The target is a barstar (barnase inhibitor) domain-containing protein from Cyanobacteriota.

Target sequence: MNQHVAFMTSQPSPVVAANRQPTVEKVIEALSGQGIQVFYLDGREIYNKETFLTKAATAMNFPSYFGGNWDAFEECITDLTWYPAEKYVVIYERPDILAQADPTAWQTALDILRAAEEYWQAKNIPLNVFLLN

Starting antibody Fv, numbered sequentially along each chain: VH: EVQLVQSGAEVKKPGASVKVSCKASGYTFDSYRMHWVRQAPGQGLEWIGYIYPPAGRTTYARKFQGRVTMTADTSTSTVYMELSSLRSEDTAVYYCARRAKGGTGYLDYWGQGTLVTVSS VL: DVQVTQSPSSLSASVGDRVTITCRSSQSLLSSLIGNVLSWYLHKPGKAPQLLIYEASKRASGVPDRFSGSGSGTDFTLTISSLQPEDFATYYCQQYYDSPITFGQGTKVEIK

The predicted pose of the binder on its target:
């Protein structure tokens, strides 16, 4: 078992202590085993617009035309032709860090993520964003 | 082969509204933002705003905030711009223009323009 | 807002002349990821505007090589190396560094 929970266990989690609830890594493995394309954002490293966009570009392998701004992020997350799938999941751990440190960037990121969910739903290819504190 | 075909000229009275259409073809409509730019007689180009059709997300220039609404119909690959509370200063040729991909802001293809005349 | 100012406002030239138009920005347009975010357009009355140059120096598809763009940061230049009859038009620079995008006031190139 990966010690991924090190990302989570530097901050005690009652979920880890109870009922052997799955760690984020185990959730990712389970979803990937079901043919779901999973993207993970570690919010402990995300505290402003620039770190959000950098981490999102890395996690989702955005193409070389990615211009490093919100418009580019929206265009890429509503494209994903380089990661074709019948279902997508975005797991965003500790989004509260960005929400406190850069509220404007947080609101913009959330607006784009929610719009992307609606877009993909209309295409019958669900994209679901899970915010985990 | 990229084409942006706009609706025909309009004559309006002050206080009315106008809705201009822009039908896109020759590319993946959902992949690009559509901008609107106008030119009043004897004036330069003026940016109005844009829409991203997949999300319906819009950004408007401050001057037009509250008077402009942009919408998109993905099923017909058509963008609309509605400008309300028209004034004589709104007399202009209105252009739709496609924005290049990747979060850039240059406009690579333009519609033929729609003359909107506002006169009392 | 980022402002861009063109110079001159108009010029008269003959076929075959070298023409230079400048565009100055109120702040640097150099972006670390996408370079100098400045474009140039050609516009004739009754026609749609046409993209000539993007990223300060890259020619758009189908644009003749007599059109070139140069500059970085705050100072940019459009050059037409040998003016042709179809080049008599108004030219606009446009910044896309920040929203709102803004255009220069235009430079009219007229027959001498």

Every structure and binding verdict here comes from computation, not experiment.

The first design made the mutation S31R in CDR-H1, where heavy Ser31 had no lasting contact with the target. The predicted binding verdict was favorable, and the mutation was kept. Heavy Arg31 lay against target Asp79, formed a salt bridge with it and hydrogen-bonded to target Tyr119. The longer, positive side chain probably helped by reaching a carboxylate beyond the range of serine.

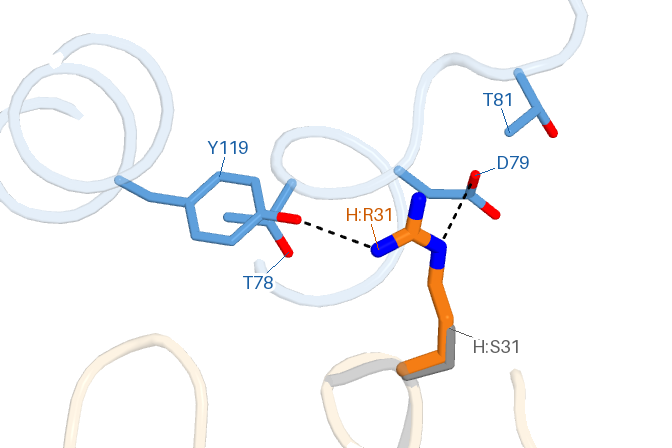
Heavy S31R, with the old side chain in gray, the new one in orange, and target Thr78, Asp79, Thr81 and Tyr119 in blue. These views use one predicted model apiece and draw its polar contacts as dashes; the text follows the consensus of the predictions, so the two can differ.

The next design added A55L in CDR-H2, where heavy Ala55 only grazed target Glu74 and Ala115. The computed effect favored binding, and this mutation was also carried forward. Heavy Leu55 nestled against target Glu74, Thr78 and Tyr119. The added nonpolar packing apparently outweighed the loss of salt bridges from heavy Asp30 to target Lys123 and from heavy Lys101 to target Asp79.

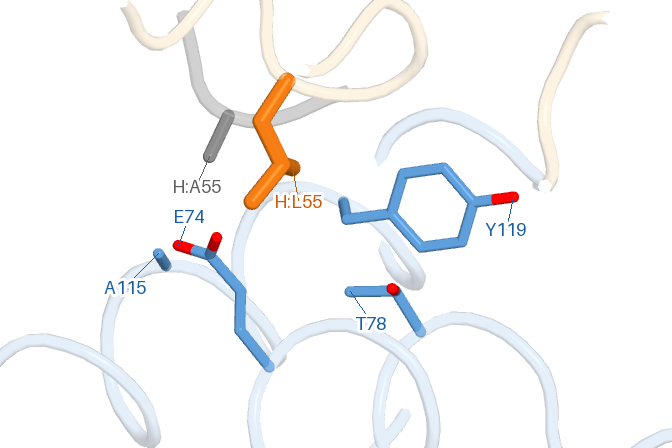
Heavy A55L with target Glu74, Thr78, Ala115 and Tyr119.

In CDR-H3, G103F replaced heavy Gly103, whose backbone hydrogen-bonded to target Asn69 and Glu75. With this mutation present, the antibody's hold was predicted to loosen, so glycine stayed. The ring rested on target Tyr65 and Gly67, but the backbone hydrogen bonds disappeared, and light Leu33 lost contact with target Gly68. The new packing seemed a poor exchange for those interactions.

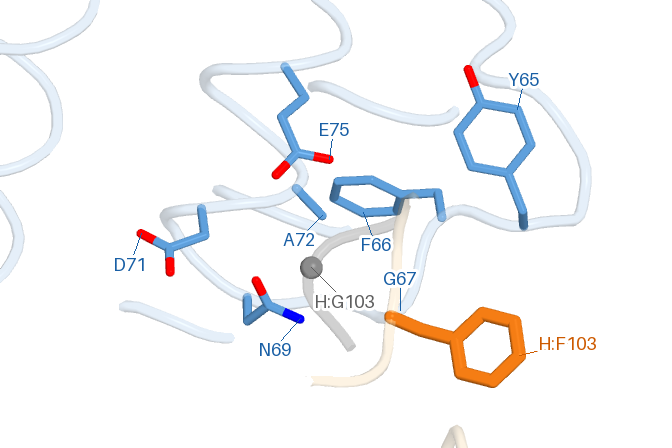
Heavy G103F with target Tyr65, Gly67, Asn69 and Glu75.

Y52F removed the hydroxyl from heavy Tyr52, a CDR-H2 residue that lay against target Glu74 and Glu75 and hydrogen-bonded to target Thr78. Versus the best design so far, this one was predicted to bind about equally well, and it was not adopted. Phenylalanine kept the packing but lost the hydrogen bond, while heavy Lys101 regained its salt bridge to target Asp79. The hydroxyl may have contributed little, or its loss may have been offset.

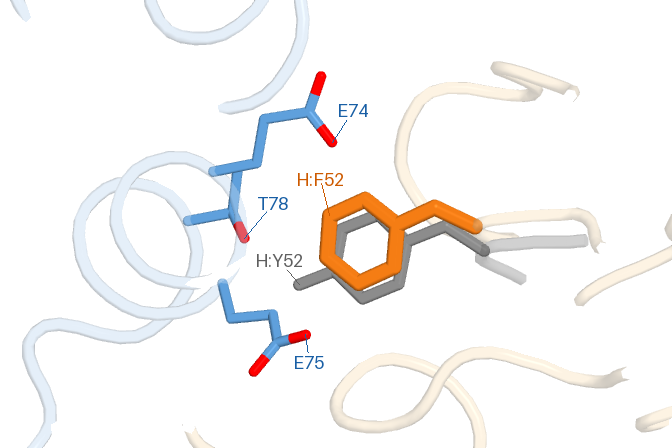
Heavy Y52F with target Glu74, Glu75 and Thr78.

R33Y changed heavy Arg33 in CDR-H1, which formed salt bridges with target Asp71, Glu74 and Glu75, pressed against Asp71 and Glu75, and hydrogen-bonded to the Asp71 backbone. Set against the best design so far, the variant was a roughly equivalent binder in the model, and arginine was retained. Tyrosine preserved the packing and backbone bond at target Asp71 and hydrogen-bonded to target Glu74, while heavy Arg57 gained a salt bridge to target Asp71. Together these plausibly made up for the missing charge.

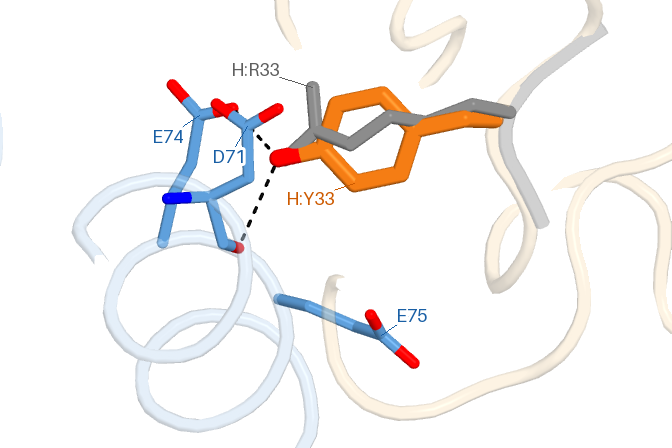
Heavy R33Y with target Asp71, Glu74 and Glu75.

G103W put tryptophan in place of heavy Gly103, the backbone partner of target Asn69 and Glu75. When it was introduced, predicted binding declined, and the design was set aside. Like phenylalanine, tryptophan leaned on target Tyr65 and Gly67 at the cost of the backbone hydrogen bonds. Glycine probably permitted a close approach or loop shape that bulky rings could not match.

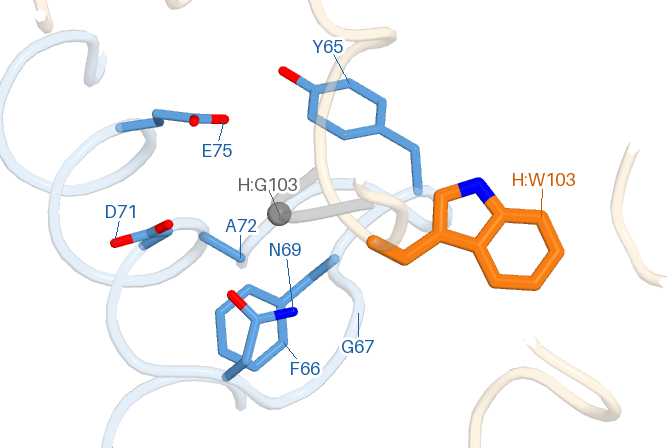
Heavy G103W with target Tyr65, Gly67, Asn69 and Glu75.

In CDR-L1, S32N altered light Ser32, which only brushed target Glu50. The computed verdict on binding was neutral, so serine remained. Asparagine found no stable partner on the target, suggesting that this peripheral position contributed little with either residue.

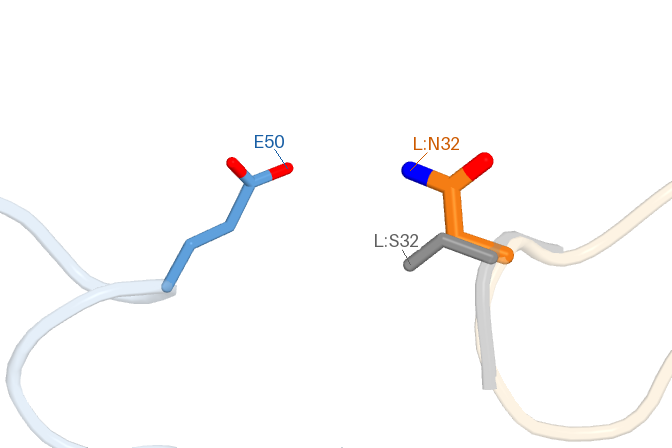
Light S32N with target Glu50.

R33G removed the side chain through which heavy Arg33 engaged target Asp71, Glu74 and Glu75. The predicted effect was strongly unfavorable for binding, and the mutation was dropped. Glycine made only glancing contact with target Glu75. Heavy Arg99 picked up a salt bridge to that glutamate and heavy Tyr50 settled against target Asp71, but these neighbors apparently could not replace a large side chain in the acidic cluster.

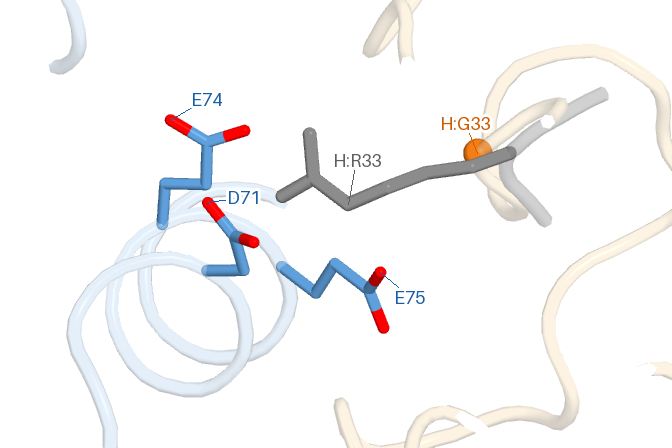
Heavy R33G with target Asp71, Glu74 and Glu75.

Y52Q put a flexible amide in place of heavy Tyr52, which contacted target Glu74, Glu75 and Thr78. With glutamine there, the antibody's grip was expected to loosen greatly, so tyrosine stayed. Glutamine made no persistent target contact, and heavy Arg33 lost its interactions with target Asp71. Since phenylalanine had been tolerated, the ring likely mattered both for its own packing and for positioning that arginine.

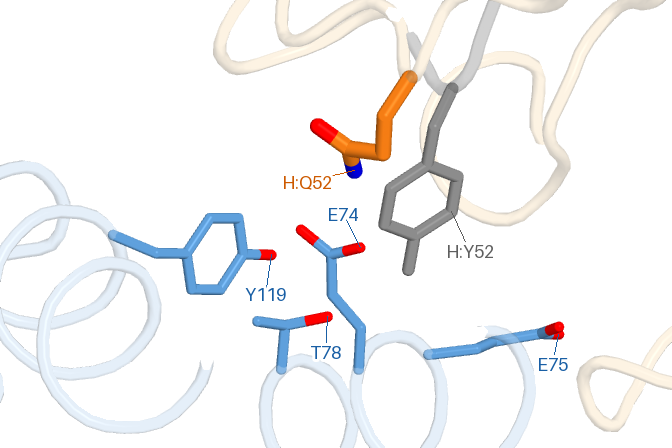
Heavy Y52Q with target Glu74, Glu75, Thr78 and Tyr119.

R33K exchanged heavy Arg33, the partner of target Asp71, Glu74 and Glu75, for another positive residue. Versus the best design so far, it was predicted to bind worse and was not kept. Lysine retained the salt bridges and backbone hydrogen bond, losing only the packing against target Glu75. Tyrosine had lost that too without a penalty, so the contacts did not fully explain the result. A broad, flat group capable of hydrogen bonding may have mattered more than charge alone.

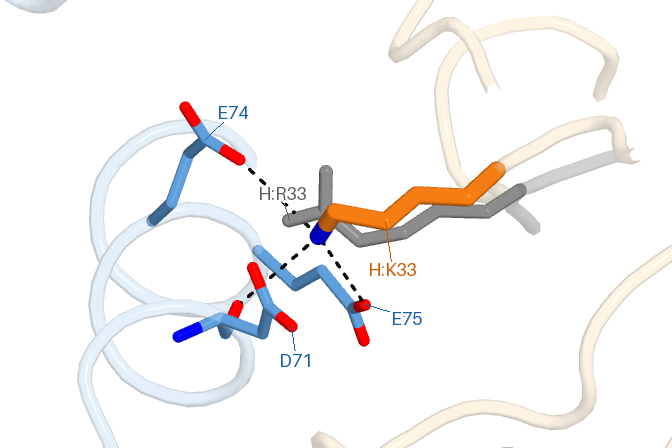
Heavy R33K with target Asp71, Glu74 and Glu75.

Y52N placed a short amide where heavy Tyr52 met target Glu74, Glu75 and Thr78. Set against the best design so far, this variant was a far weaker binder in the model and was discarded. Asparagine scarcely reached target Glu74, and heavy Arg33 lost some of its contacts with target Asp71 and Glu75. Salt bridges regained elsewhere did not compensate, strengthening the inference that an aromatic ring organized this region.

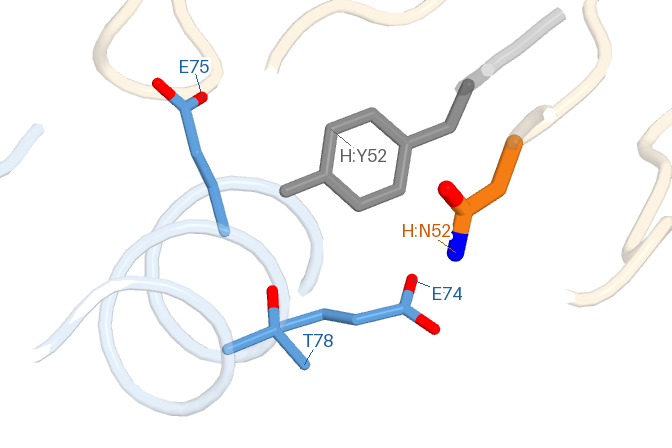
Heavy Y52N with target Glu74, Glu75 and Thr78.

In CDR-H3, T104Y enlarged heavy Thr104, which had no consistent target contact. When it was introduced, predicted binding held about steady, and threonine was left in place. The ring only skimmed target Tyr65, probably too lightly to matter, although heavy Arg99 gained a salt bridge to target Glu75.

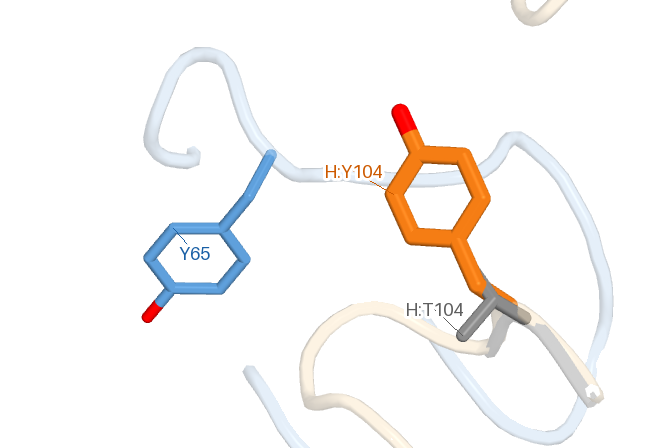
Heavy T104Y with target Tyr65.

G102L added a side chain to heavy Gly102, whose backbone hydrogen-bonded to target Glu75 and to the backbone of target Gly67. The predicted binding verdict was unfavorable, so glycine was retained. Leucine kept those bonds and contacted target Pro63, Tyr65, Glu75 and Cys76, while heavy Lys101 traded its packing against target Tyr65 for a salt bridge to target Asp79. These richer contacts did not explain the decline, though crowding or backbone strain might have contributed.

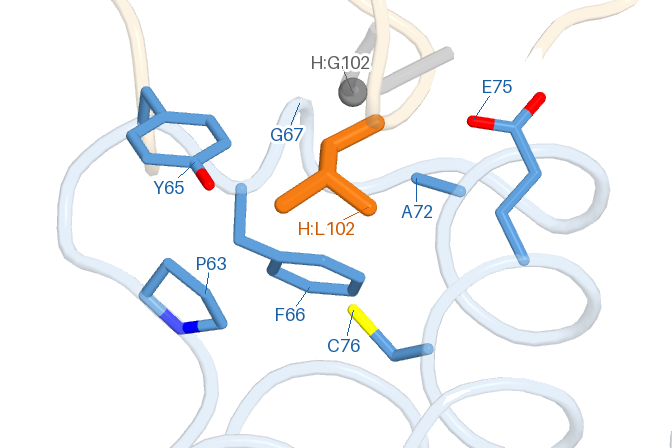
Heavy G102L with target Pro63, Tyr65, Gly67, Glu75 and Cys76.

T104R put a long, positive side chain in place of heavy Thr104, which lacked a steady partner on the target. The computed effect was favorable for binding, and the mutation was kept. Heavy Arg104 lay along target Tyr65 and hydrogen-bonded to its backbone. No salt bridge formed, so its advantage over threonine and tyrosine probably came from flexible reach and a well-placed hydrogen-bond donor.

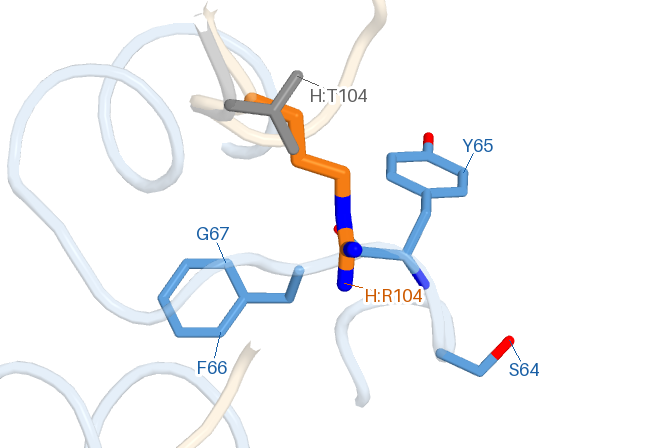
Heavy T104R with target Ser64, Tyr65, Phe66 and Gly67.

The best design overall combined heavy S31R, A55L and T104R. It was predicted to bind far better than the starting antibody, with a confidently modelled interface.

Final sequence: VH: EVQLVQSGAEVKKPGASVKVSCKASGYTFDRYRMHWVRQAPGQGLEWIGYIYPPLGRTTYARKFQGRVTMTADTSTSTVYMELSSLRSEDTAVYYCARRAKGGRGYLDYWGQGTLVTVSS VL: DVQVTQSPSSLSASVGDRVTITCRSSQSLLSSLIGNVLSWYLHKPGKAPQLLIYEASKRASGVPDRFSGSGSGTDFTLTISSLQPEDFATYYCQQYYDSPITFGQGTKVEIK

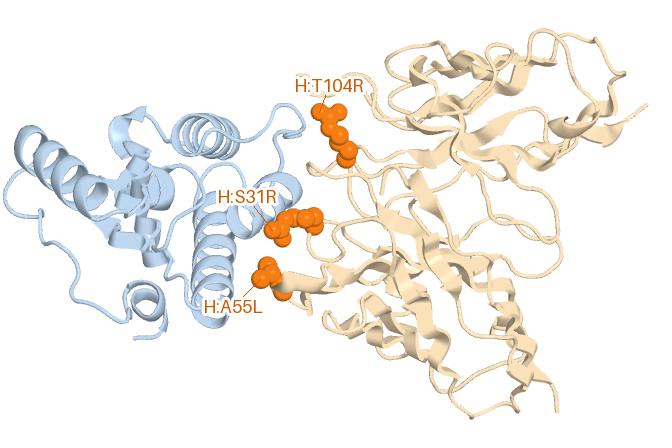
The final complex, with the target in pale blue, the antibody in pale orange and the mutated side chains as orange spheres.

The predictions favored a binder that met this target's acidic helical surface with arginines: heavy Arg33, Arg57 and Arg99 around target Asp71, Glu74 and Glu75, and heavy Arg31 at target Asp79. They also favored an aromatic ring at heavy position 52, and leucine at heavy position 55 to cover the surface near target Ala115 and Tyr119. Along the target loop from Tyr65 to Asn69, the preferred arrangement used heavy Gly102 and Gly103 for backbone hydrogen bonds and heavy Arg104 for reach, with light Leu33 and Ile34 packing alongside.

The changes to avoid, according to the predictions, were bulky replacements for those glycines, amides at heavy position 52, and glycine or lysine at heavy position 33, where tyrosine was tolerated. Neither conserving a charge nor adding contacts guaranteed that predicted binding would hold.